# Nanobody mutations against a replication initiator A N-terminal domain-containing protein

The target was a replication initiator A N-terminal domain-containing protein from Bacillota.

Target sequence: MKYPYFRGLEADRYSFYRVPKALIKVDLFEKMSGDAKLLYAVLLDRMNLSLKNGWQDENGNAYIICTIDEIMDSIRCARQKAVKLLDELEHEYQLIERRRQGLGKPNLLYVKDLYAGLSQSNYWKYENQTSLGNIPAIRYLL

Starting nanobody, with residues numbered sequentially along the chain: QVQLVETGGGLVQPGGSLRLSCTASGFTYGPGIMTWYRQAPGKQRELVAVITGRGIDKNYTDSVRGRFTISRDNTKNMVYLQMNSLKPEDTAVYYCNVFWENSWGQGTQVTVSS

Here is the predicted structure of the unmutated complex.
């Protein structure tokens, strides 16, 4: 079985999950697991759909409703790994936030704006002046 | 509101050691990623070290790598900077900072002089 070569712009018909370049290129995320980077991209894609559907909390913050089973299906992983990846995103990197609603309601999941956070952070402001890691100017990651 | 308190600074001789502490408060979910910065007189503030929310990842600026160690105790909401083999060029005010917040504490002065 052979895959054909590209001869033109055939890849323009593909759909993609958009993994932010900063998760690959910024040294702060070097030890972030590859599956956690993929999960962030999957959640970001679902957040864009939620915005189109008008799912926003009382403060206008977009949220998604995403079960552990849906994460297992999206990443093709076991439950324990799905729980671990969510924990990594939330508690190691603060790239998501989960809110309990109570009363048998599903948890809300907020996907945090990585580039807004980076551009406002003191890490980005001062990292370009040190050898703490290789961090390009934020405009080259957008 | 986020509050940051740095302690543990002082006057030490070259080759000495100090341990800085940072207490961060005012968070619903804890501080997450934490950084140490320093500023010498007449110089720009620079990154020294960073630690992720549970300490899985740590990184250091080259001038302190191997001499400084960042650590944390999340049961106490404390972050530490262990500074060994101190040099005169380490003289600065040291600040901790919460990665996603844009606020500063008073800092703690470290002076390395014979």
């Amino acid at each position: 079985m052979k895959y054909p070569y590209f001869r033109g712009l055939e890849a323009d018909r593909y759909s993609f999950y958009r993994v932010p370049k900063a998760l690959i290129k910024v040294d702060l995320f070097e030890k972030m697991s590859g599956d956690a980077k993929l999960l962030y991209a999957v959640l970001l894609d679902r957040m864009n759909l939620s915005l189109k559907n008008g799912w926003q909390d009382e403060n206008g913050n977009a949220y998604i409703i995403c079960t552990i089973d849906e994460i297992m299906d999206s990443i093709r992983c076991a439950r324990q790994k799905a729980v671990k990846l969510l924990d990594e995103l939330e508690h190691e990197y603060q790239l998501i936030e989960r809110r309990r609603q109570g009363l048998g309601k599903p948890n809300l999941l907020y996907v945090k704006d990585l580039y807004a956070g980076l551009s406002q952070s003191n890490y980005w402001k001062y990292e370009n002046q040190t050898s703490l890691g290789n961090i390009p100017a934020i405009r080259y990651l957008l | 509101q986020v509050q940051l308190v740095e302690t543990g600074g002082g006057l030490v001789q070259p080759g000495g050691s100090l341990r800085l502490s940072c207490t961060a408060s005012g968070f619903t979910y804890g501080p997450g990623i934490m950084t140490w910065y320093r500023q010498a007189p007449g110089k720009q503030r620079e990154l020294v070290a960073v630690i992720t929310g549970r300490g899985i990842d740590k990184n250091y600026t080259d001038s302190v790598r191997g001499r400084f160690t960042i650590s944390r105790d999340n049961t106490k909401n404390m972050v530490y900077l262990q500074m060994n083999s101190l040099k005169p060029e380490d003289t600065a005010v040291y600040y901790c900072n919460v990665f996603w917040e844009n606020s500063w504490g008073q800092g703690t002065q470290v002076t390395v002089s014979s």

All structures and binding outcomes here are computed estimates, and only experiments could confirm them.

## Round 1: Gly53Pro

With Gly53Pro in CDR2, this binder was predicted to grip the target worse. Gly53 had formed a backbone-to-backbone hydrogen bond with the target's Glu92. Pro53 lay against Glu92 without that bond, plausibly because proline's ring limits backbone hydrogen bonding. Elsewhere, binder Tyr37 lost its hydrogen bond to the backbone of target Asn122. The starting design remained the reference.

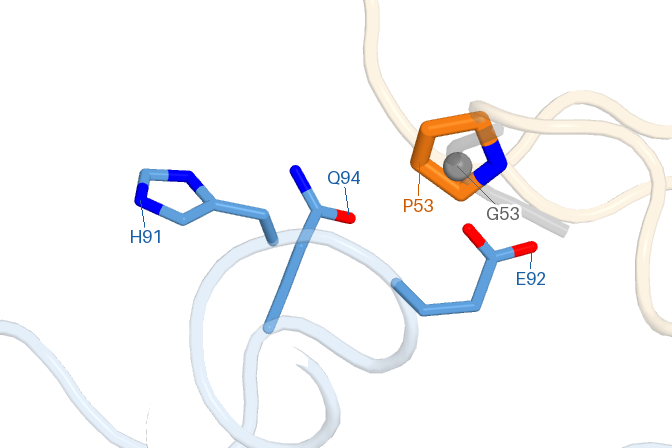
Gly53Pro, with the old side chain in gray, the new one in orange and target residues His91, Glu92 and Gln94 in blue. Here and below, any dashes link polar atoms that lie close in one sampled model; the text follows the consensus of the predictions, so the two can differ.

## Round 2: Tyr29Gly

Against the reference, the Tyr29Gly variant tied on predicted affinity. Tyr29, in CDR1, had made only marginal contact with the target's Glu97, and Gly29 made no lasting contact at all. With so little to lose at this position, a near-neutral result was unsurprising. Binder Asp57 also gained a hydrogen bond to target Tyr93. The mutation was not carried forward.

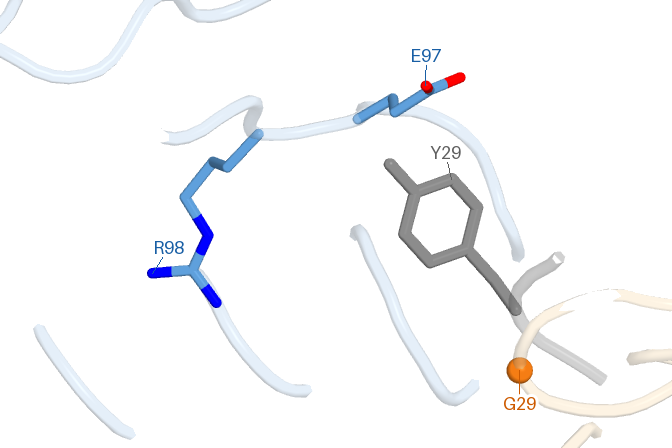
Tyr29Gly, shown with target residues Glu97 and Arg98.

## Round 3: Asp57Ser

The Asp57Ser variant probably bound the target better, according to the model. In CDR2, the Asp57 side chain had hydrogen-bonded to the backbone of the target's Lys31 and rested against that residue; Ser57 kept only the packing. The local change therefore does not explain the gain. New contacts elsewhere may have contributed: binder Arg54 against target Glu92, Trp100 against Leu118, and a hydrogen bond from Asn102 to Asn122. Ser57 was carried forward in the new reference.

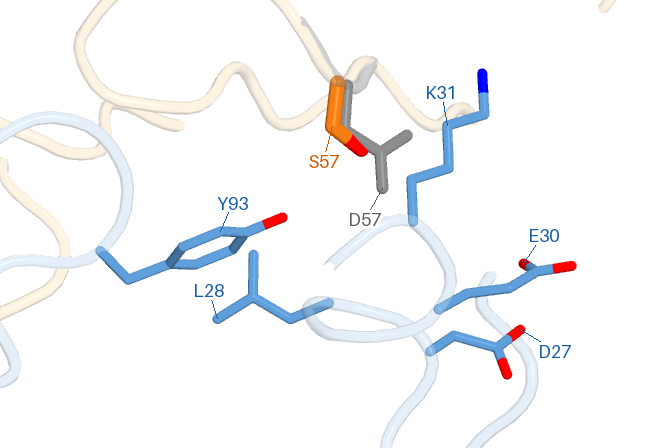
Asp57Ser, shown with target residues Asp27, Leu28, Glu30, Lys31 and Tyr93.

## Round 4: Gly32Leu, Thr35Ile and Trp100Thr

Per the model, Gly32Leu, Thr35Ile and Trp100Thr together probably impaired recognition of the target. In CDR1, Leu32 gained packing against target Gln94, and Ile35 reached Tyr123. In CDR3, Trp100 had hydrogen-bonded to the backbone of Tyr93 and covered Gln94, Gly117 and Leu118; Thr100 kept none of these contacts. The small threonine probably could not replace tryptophan's broad aromatic surface, though the round did not isolate that change. The reference stayed as it was.

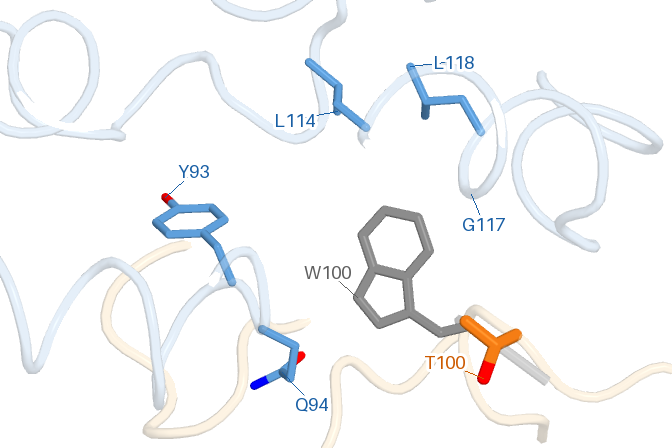
Trp100Thr, shown with target residues Tyr93, Gln94, Leu114, Gly117 and Leu118.

## Round 5: Thr35Val, Ser57Gly and Phe99Tyr

Mutations Thr35Val, Ser57Gly and Phe99Tyr received a predicted binding call of far weaker than the reference. Position 35 had no lasting target contact before or after. Gly57 largely lost the packing on target Lys31. In CDR3, Tyr99 kept Phe99's contacts with Leu28, Leu118, Ser121 and Tyr123, and even added a backbone-to-backbone hydrogen bond with Asn122. Tyrosine's extra hydroxyl may have suited this largely nonpolar contact poorly, but the three effects cannot be separated. None was kept.

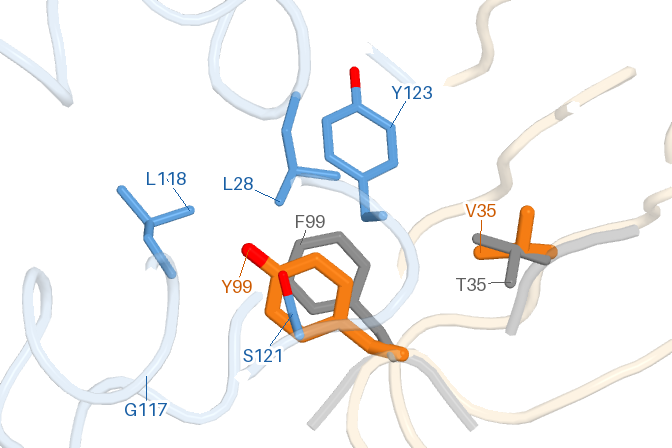
Phe99Tyr and Thr35Val, shown with target residues Leu28, Gly117, Leu118, Ser121 and Tyr123.

## Round 6: Thr35Val, Gly53His and Glu101Ala

Thr35Val, Gly53His and Glu101Ala may have rendered the binder much less potent than the reference, by the model's estimate. His53 packed against target His91 and Glu92 but lost glycine's backbone hydrogen bond to Glu92. Val35 made no lasting contact, and Ala101 gave up a marginal one with Asn122. The whole binding pose shifted, and binder Ile33 lost its packing on Leu28. Histidine's added bulk may have contributed, although the combination leaves this open. The reference was unchanged.

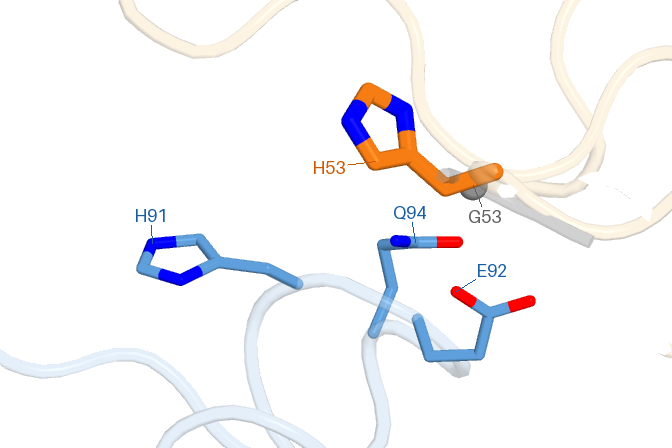
Gly53His, shown with target residues His91, Glu92 and Gln94.

## Round 7: Gly32Ser, Ile33Gln and Phe99His

With Gly32Ser, Ile33Gln and Phe99His, this binder was predicted to grip the target far worse. Ile33, in CDR1, had packed on target Leu28 and Tyr93 while its backbone hydrogen-bonded to Gln94. Phe99 had covered Leu28, Leu118, Ser121 and Tyr123, whereas Gly32 had made only slight contact with Gln94. The model could not place the mutant reliably, so its new contacts are unknown. Replacing two hydrophobic side chains with more polar ones may have weakened the nonpolar contact. The reference was retained.

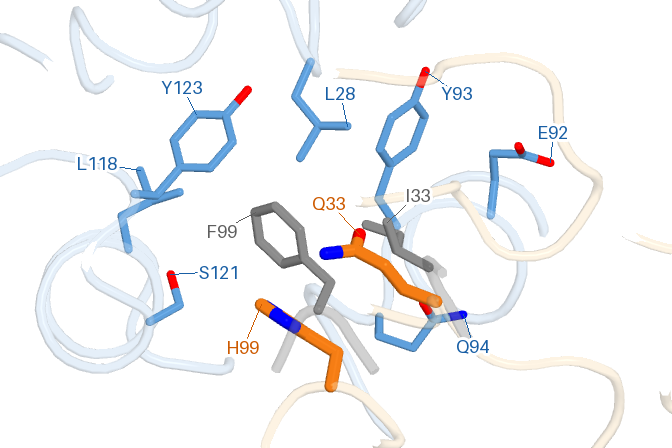
Ile33Gln and Phe99His, shown with target residues Leu28, Glu92, Tyr93, Gln94, Leu118, Ser121 and Tyr123.

## Round 8: Asn59Val

Against the reference, the Asn59Val variant tied on predicted affinity. Asn59, in CDR2, had only grazed the target's Asp27, while Val59 packed against it. At the same time, binder Trp100 lost its hydrogen bond to the backbone of Tyr93 and its contact with Leu118. The local gain may have offset those losses. Asn59 stayed in the reference.

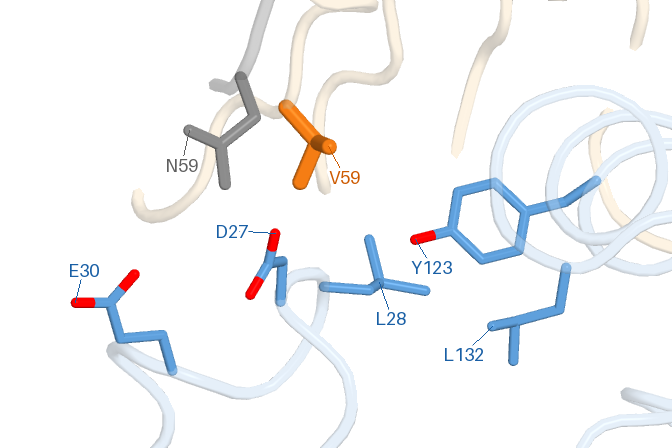
Asn59Val, shown with target residues Asp27, Leu28, Glu30, Tyr123 and Leu132.

## Round 9: Tyr29Ser, Gly53Pro and Gly55Ala

The variant with Tyr29Ser, Gly53Pro and Gly55Ala probably bound the target worse, according to the model. Neither Tyr29 nor Ser29 held a lasting contact, and residue 55 stayed at the margin of target Glu92. Pro53 again packed on Glu92 without glycine's backbone hydrogen bond. Since Gly53Pro alone was also predicted to weaken binding, that loss is a likely contributor, though not an isolated one here. The reference stood.

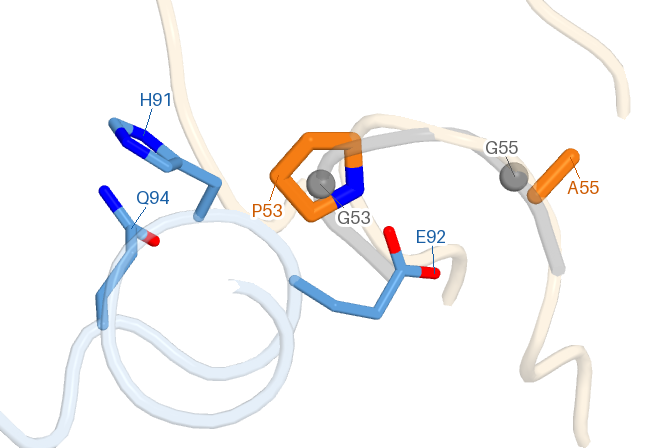
Gly53Pro and Gly55Ala, shown with target residues His91, Glu92 and Gln94.

## Round 10: Phe99Pro

Per the model, Phe99Pro probably impaired recognition of the target severely. Phe99 had spanned target Leu28, Leu118, Ser121 and Tyr123; Pro99 touched only Ser121. The pose shifted, and framework residue Tyr37 exchanged its hydrogen bonds to the backbones of Asn122 and Tyr123 for one to the backbone of Ser121. Proline's smaller, non-aromatic side chain probably could not fill phenylalanine's place. The reference kept Phe99.

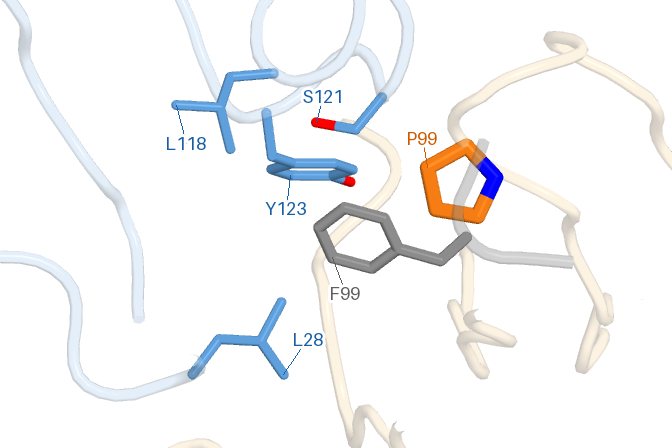
Phe99Pro, shown with target residues Leu28, Leu118, Ser121 and Tyr123.

## Round 11: Phe99Glu

The mutation Phe99Glu received a predicted binding call of far weaker than the reference. The Glu99 side chain hydrogen-bonded to target Ser121 and to the backbones of Asn122 and Tyr123, and still packed on Tyr123. It lost Leu28 and Leu118, however. Placing a negative charge where an aromatic ring had met nonpolar residues was probably costly, even with the new hydrogen bonds. Phe99 was retained.

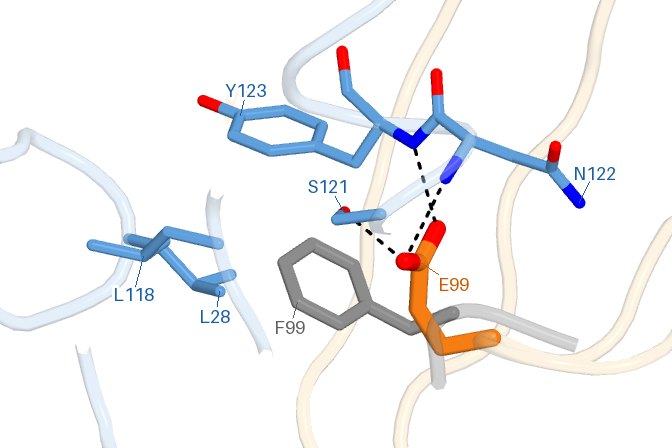
Phe99Glu, shown with target residues Leu28, Leu118, Ser121, Asn122 and Tyr123.

## Round 12: Arg54His

Arg54His may have rendered the binder less potent than the reference, by the model's estimate. Arg54, in CDR2, had formed a salt bridge with target Asp87, packed on His91 and Glu92, and made a backbone hydrogen bond to Glu92. His54 kept the packing and the backbone bond but replaced the salt bridge with a hydrogen bond to Asp87. Histidine is less reliably charged than arginine, which probably made it a weaker partner for the acid. Arg54 stayed.

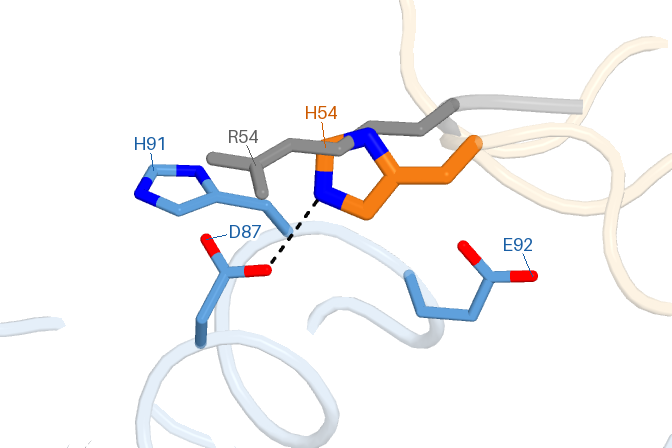
Arg54His, shown with target residues Asp87, His91 and Glu92.

## Round 13: Tyr29Arg, Gly32Gln and Ile56Arg

With Tyr29Arg, Gly32Gln and Ile56Arg, this binder was predicted to grip the target better. Arg29 formed a salt bridge with target Glu97 and packed on it, where Tyr29 had held no lasting contact. Gln32 packed on Gln94, and Arg56 preserved Ile56's packing and backbone hydrogen bond at Glu92. Binder Pro31 and Gly55 also gained backbone hydrogen bonds, to Gln94 and Glu92 respectively. Added positive charge beside acidic residues may have helped, but no single mutation can take the credit. All three joined Ser57 in the new reference.

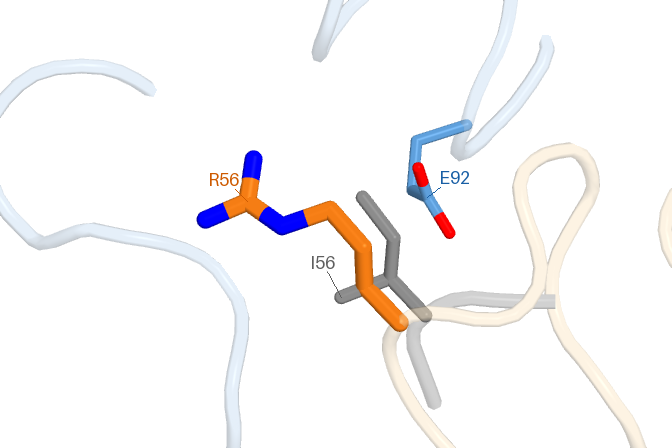
Ile56Arg, shown with target residue Glu92.

## Round 14: Ile33Pro, Gly55Lys and Asn59Gln

Against the reference, the Ile33Pro, Gly55Lys and Asn59Gln variant lost heavily on predicted affinity. Pro33 kept contact only with target Gln94, losing Leu28, Tyr93 and the backbone hydrogen bond. Lys55 gained a salt bridge with Glu88, and the Gln59 side chain hydrogen-bonded to the backbones of Asp27 and Leu28. Yet the pose shifted, and binder Arg29 lost its salt bridge with Glu97. The new polar contacts apparently did not compensate, though the cause cannot be assigned to one mutation. The reference was unchanged.

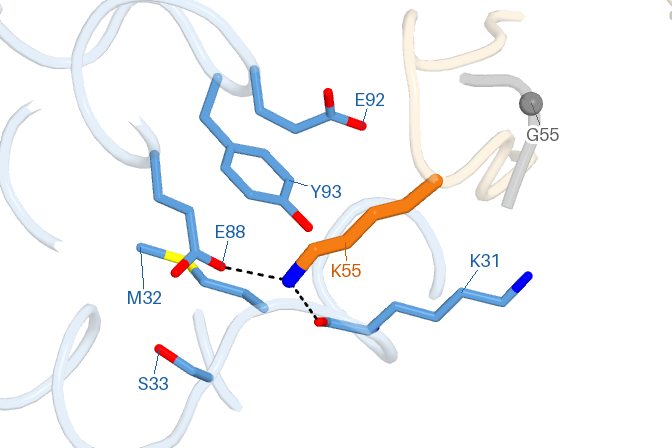
Gly55Lys, with the old binder laid onto the new pose, shown with target residues Lys31, Met32, Ser33, Glu88, Glu92 and Tyr93.

## Round 15: Arg54His, Asn59Met and Asn102Gln

The Arg54His, Asn59Met and Asn102Gln variant probably bound the target worse, according to the model. His54 again replaced the salt bridge to target Asp87 with a hydrogen bond. Met59 packed on Asp27 and Leu28, while Gln102, in CDR3, remained peripheral. Binder Tyr37 lost its packing on Asn122 and its hydrogen bond to the backbone of Tyr123. The weaker charge pairing at position 54 may have contributed, as it may have when Arg54His was tested alone. None was adopted.

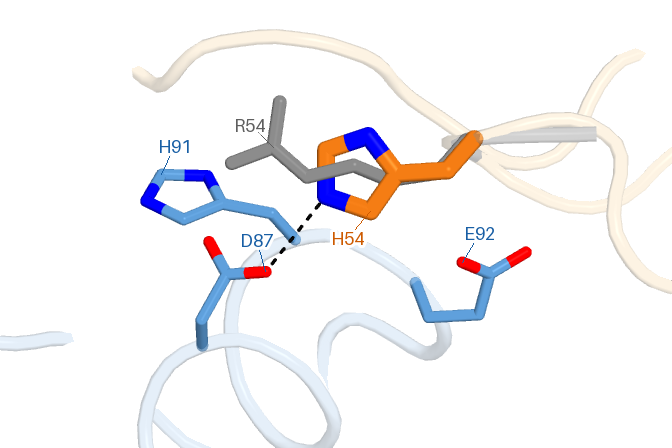
Arg54His, shown with target residues Asp87, His91 and Glu92.

## Round 16: Asn102Tyr

Per the model, Asn102Tyr probably impaired recognition of the target. Asn102, in CDR3, had made only slight contact with target Gln120 and Asn122. Tyr102 packed on Gln120, and its side chain hydrogen-bonded to that residue's backbone. These added contacts do not explain the predicted loss. The reference kept Asn102.

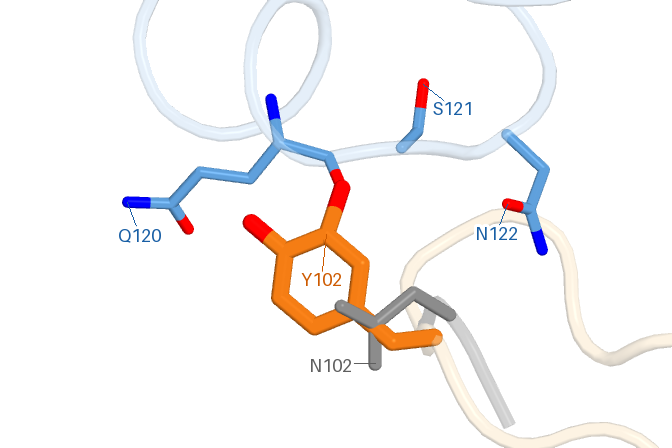
Asn102Tyr, shown with target residues Gln120, Ser121 and Asn122.

## Round 17: Ile33Val, Thr52Ser and Glu101Asp

Mutations Ile33Val, Thr52Ser and Glu101Asp received a predicted binding call of weaker than the reference. Val33 preserved the packing on target Leu28 and Tyr93 and the backbone hydrogen bond to Gln94. In CDR2, Ser52 likewise kept its hydrogen bond to Glu92 and packing on Glu92 and Tyr93. Asp101 lost a marginal contact with Asn122. The smaller side chains may have filled the interface less well, but the combination hides their separate effects. The reference stayed in place.

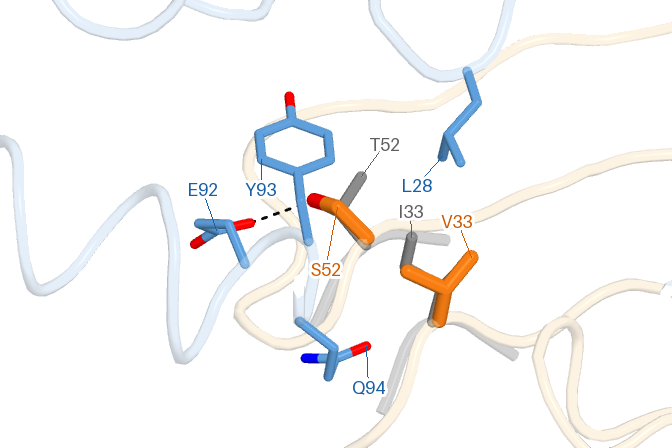
Ile33Val and Thr52Ser, shown with target residues Leu28, Glu92, Tyr93 and Gln94.

## Round 18: Gln32Asn, Arg54Ser and Asn97Leu

Gln32Asn, Arg54Ser and Asn97Leu may have rendered the binder much less potent than the reference, by the model's estimate. Asn32 still packed on target Gln94, and Leu97, in CDR3, gained packing on Asn122. Ser54 kept a backbone hydrogen bond to Glu92 and added one from its side chain, but lost the salt bridge to Asp87 and the packing on His91 and Glu92. Serine's short, uncharged side chain probably could not replace arginine, although the mutations were not separated. None was kept.

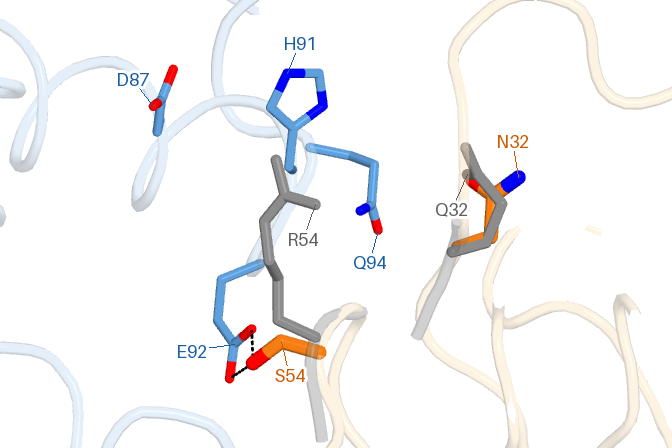
Arg54Ser and Gln32Asn, shown with target residues Asp87, His91, Glu92 and Gln94.

## Final design

The best design was the reference from round 13, carrying Tyr29Arg, Gly32Gln, Ile56Arg and Asp57Ser. It was predicted to bind far better than the starting nanobody, with a confidently modelled interface.

Final sequence: QVQLVETGGGLVQPGGSLRLSCTASGFTRGPQIMTWYRQAPGKQRELVAVITGRGRSKNYTDSVRGRFTISRDNTKNMVYLQMNSLKPEDTAVYYCNVFWENSWGQGTQVTVSS

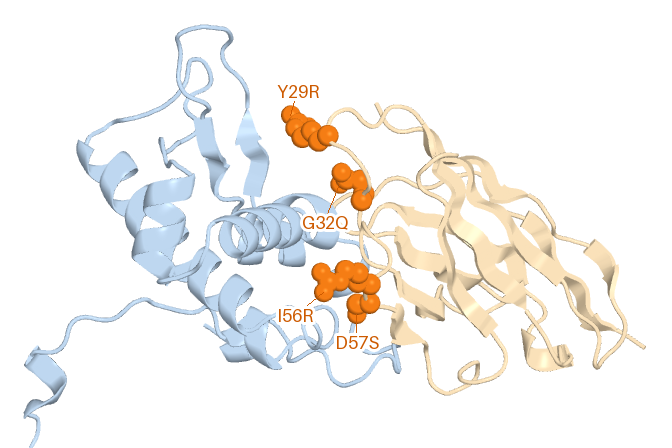
The whole final complex, with the target in pale blue, the binder in pale orange and the side chains that differ from the start as orange spheres.

## What this target wants from a binder

The predictions favored a hydrophobic, aromatic CDR3 contact flanked by positive charge. Position 99 gave the clearest lesson: Phe99 met target Leu28, Leu118 and Tyr123, and proline or glutamate alone was predicted to be far worse. Tyrosine and histidine also fared badly, but only in combinations. Trp100 probably deserves keeping for its broad contact around Gln94 and Leu118, although its replacement was never tested alone. Ile33 likewise appeared best left hydrophobic, with the same caveat.

In CDR2, the predictions favored arginine at position 54, opposite target Asp87; histidine alone was weaker. They also favored glycine at position 53, where proline alone cost a backbone hydrogen bond to Glu92. Serine was preferred to aspartate at position 57, for reasons the contacts leave unclear.

At the CDR1 edge, Arg29 could pair with Glu97, while Gln32 offered contact with Gln94. Their benefit was predicted only alongside Arg56, so their shares remain unknown. Asn59 tolerated valine, whereas Asn102 did not favor tyrosine despite its added contacts. The main things to avoid, as the predictions have it, were polar or undersized replacements for Phe99, loss of positive charge at position 54, and the assumption that more contacts must mean a better predicted affinity.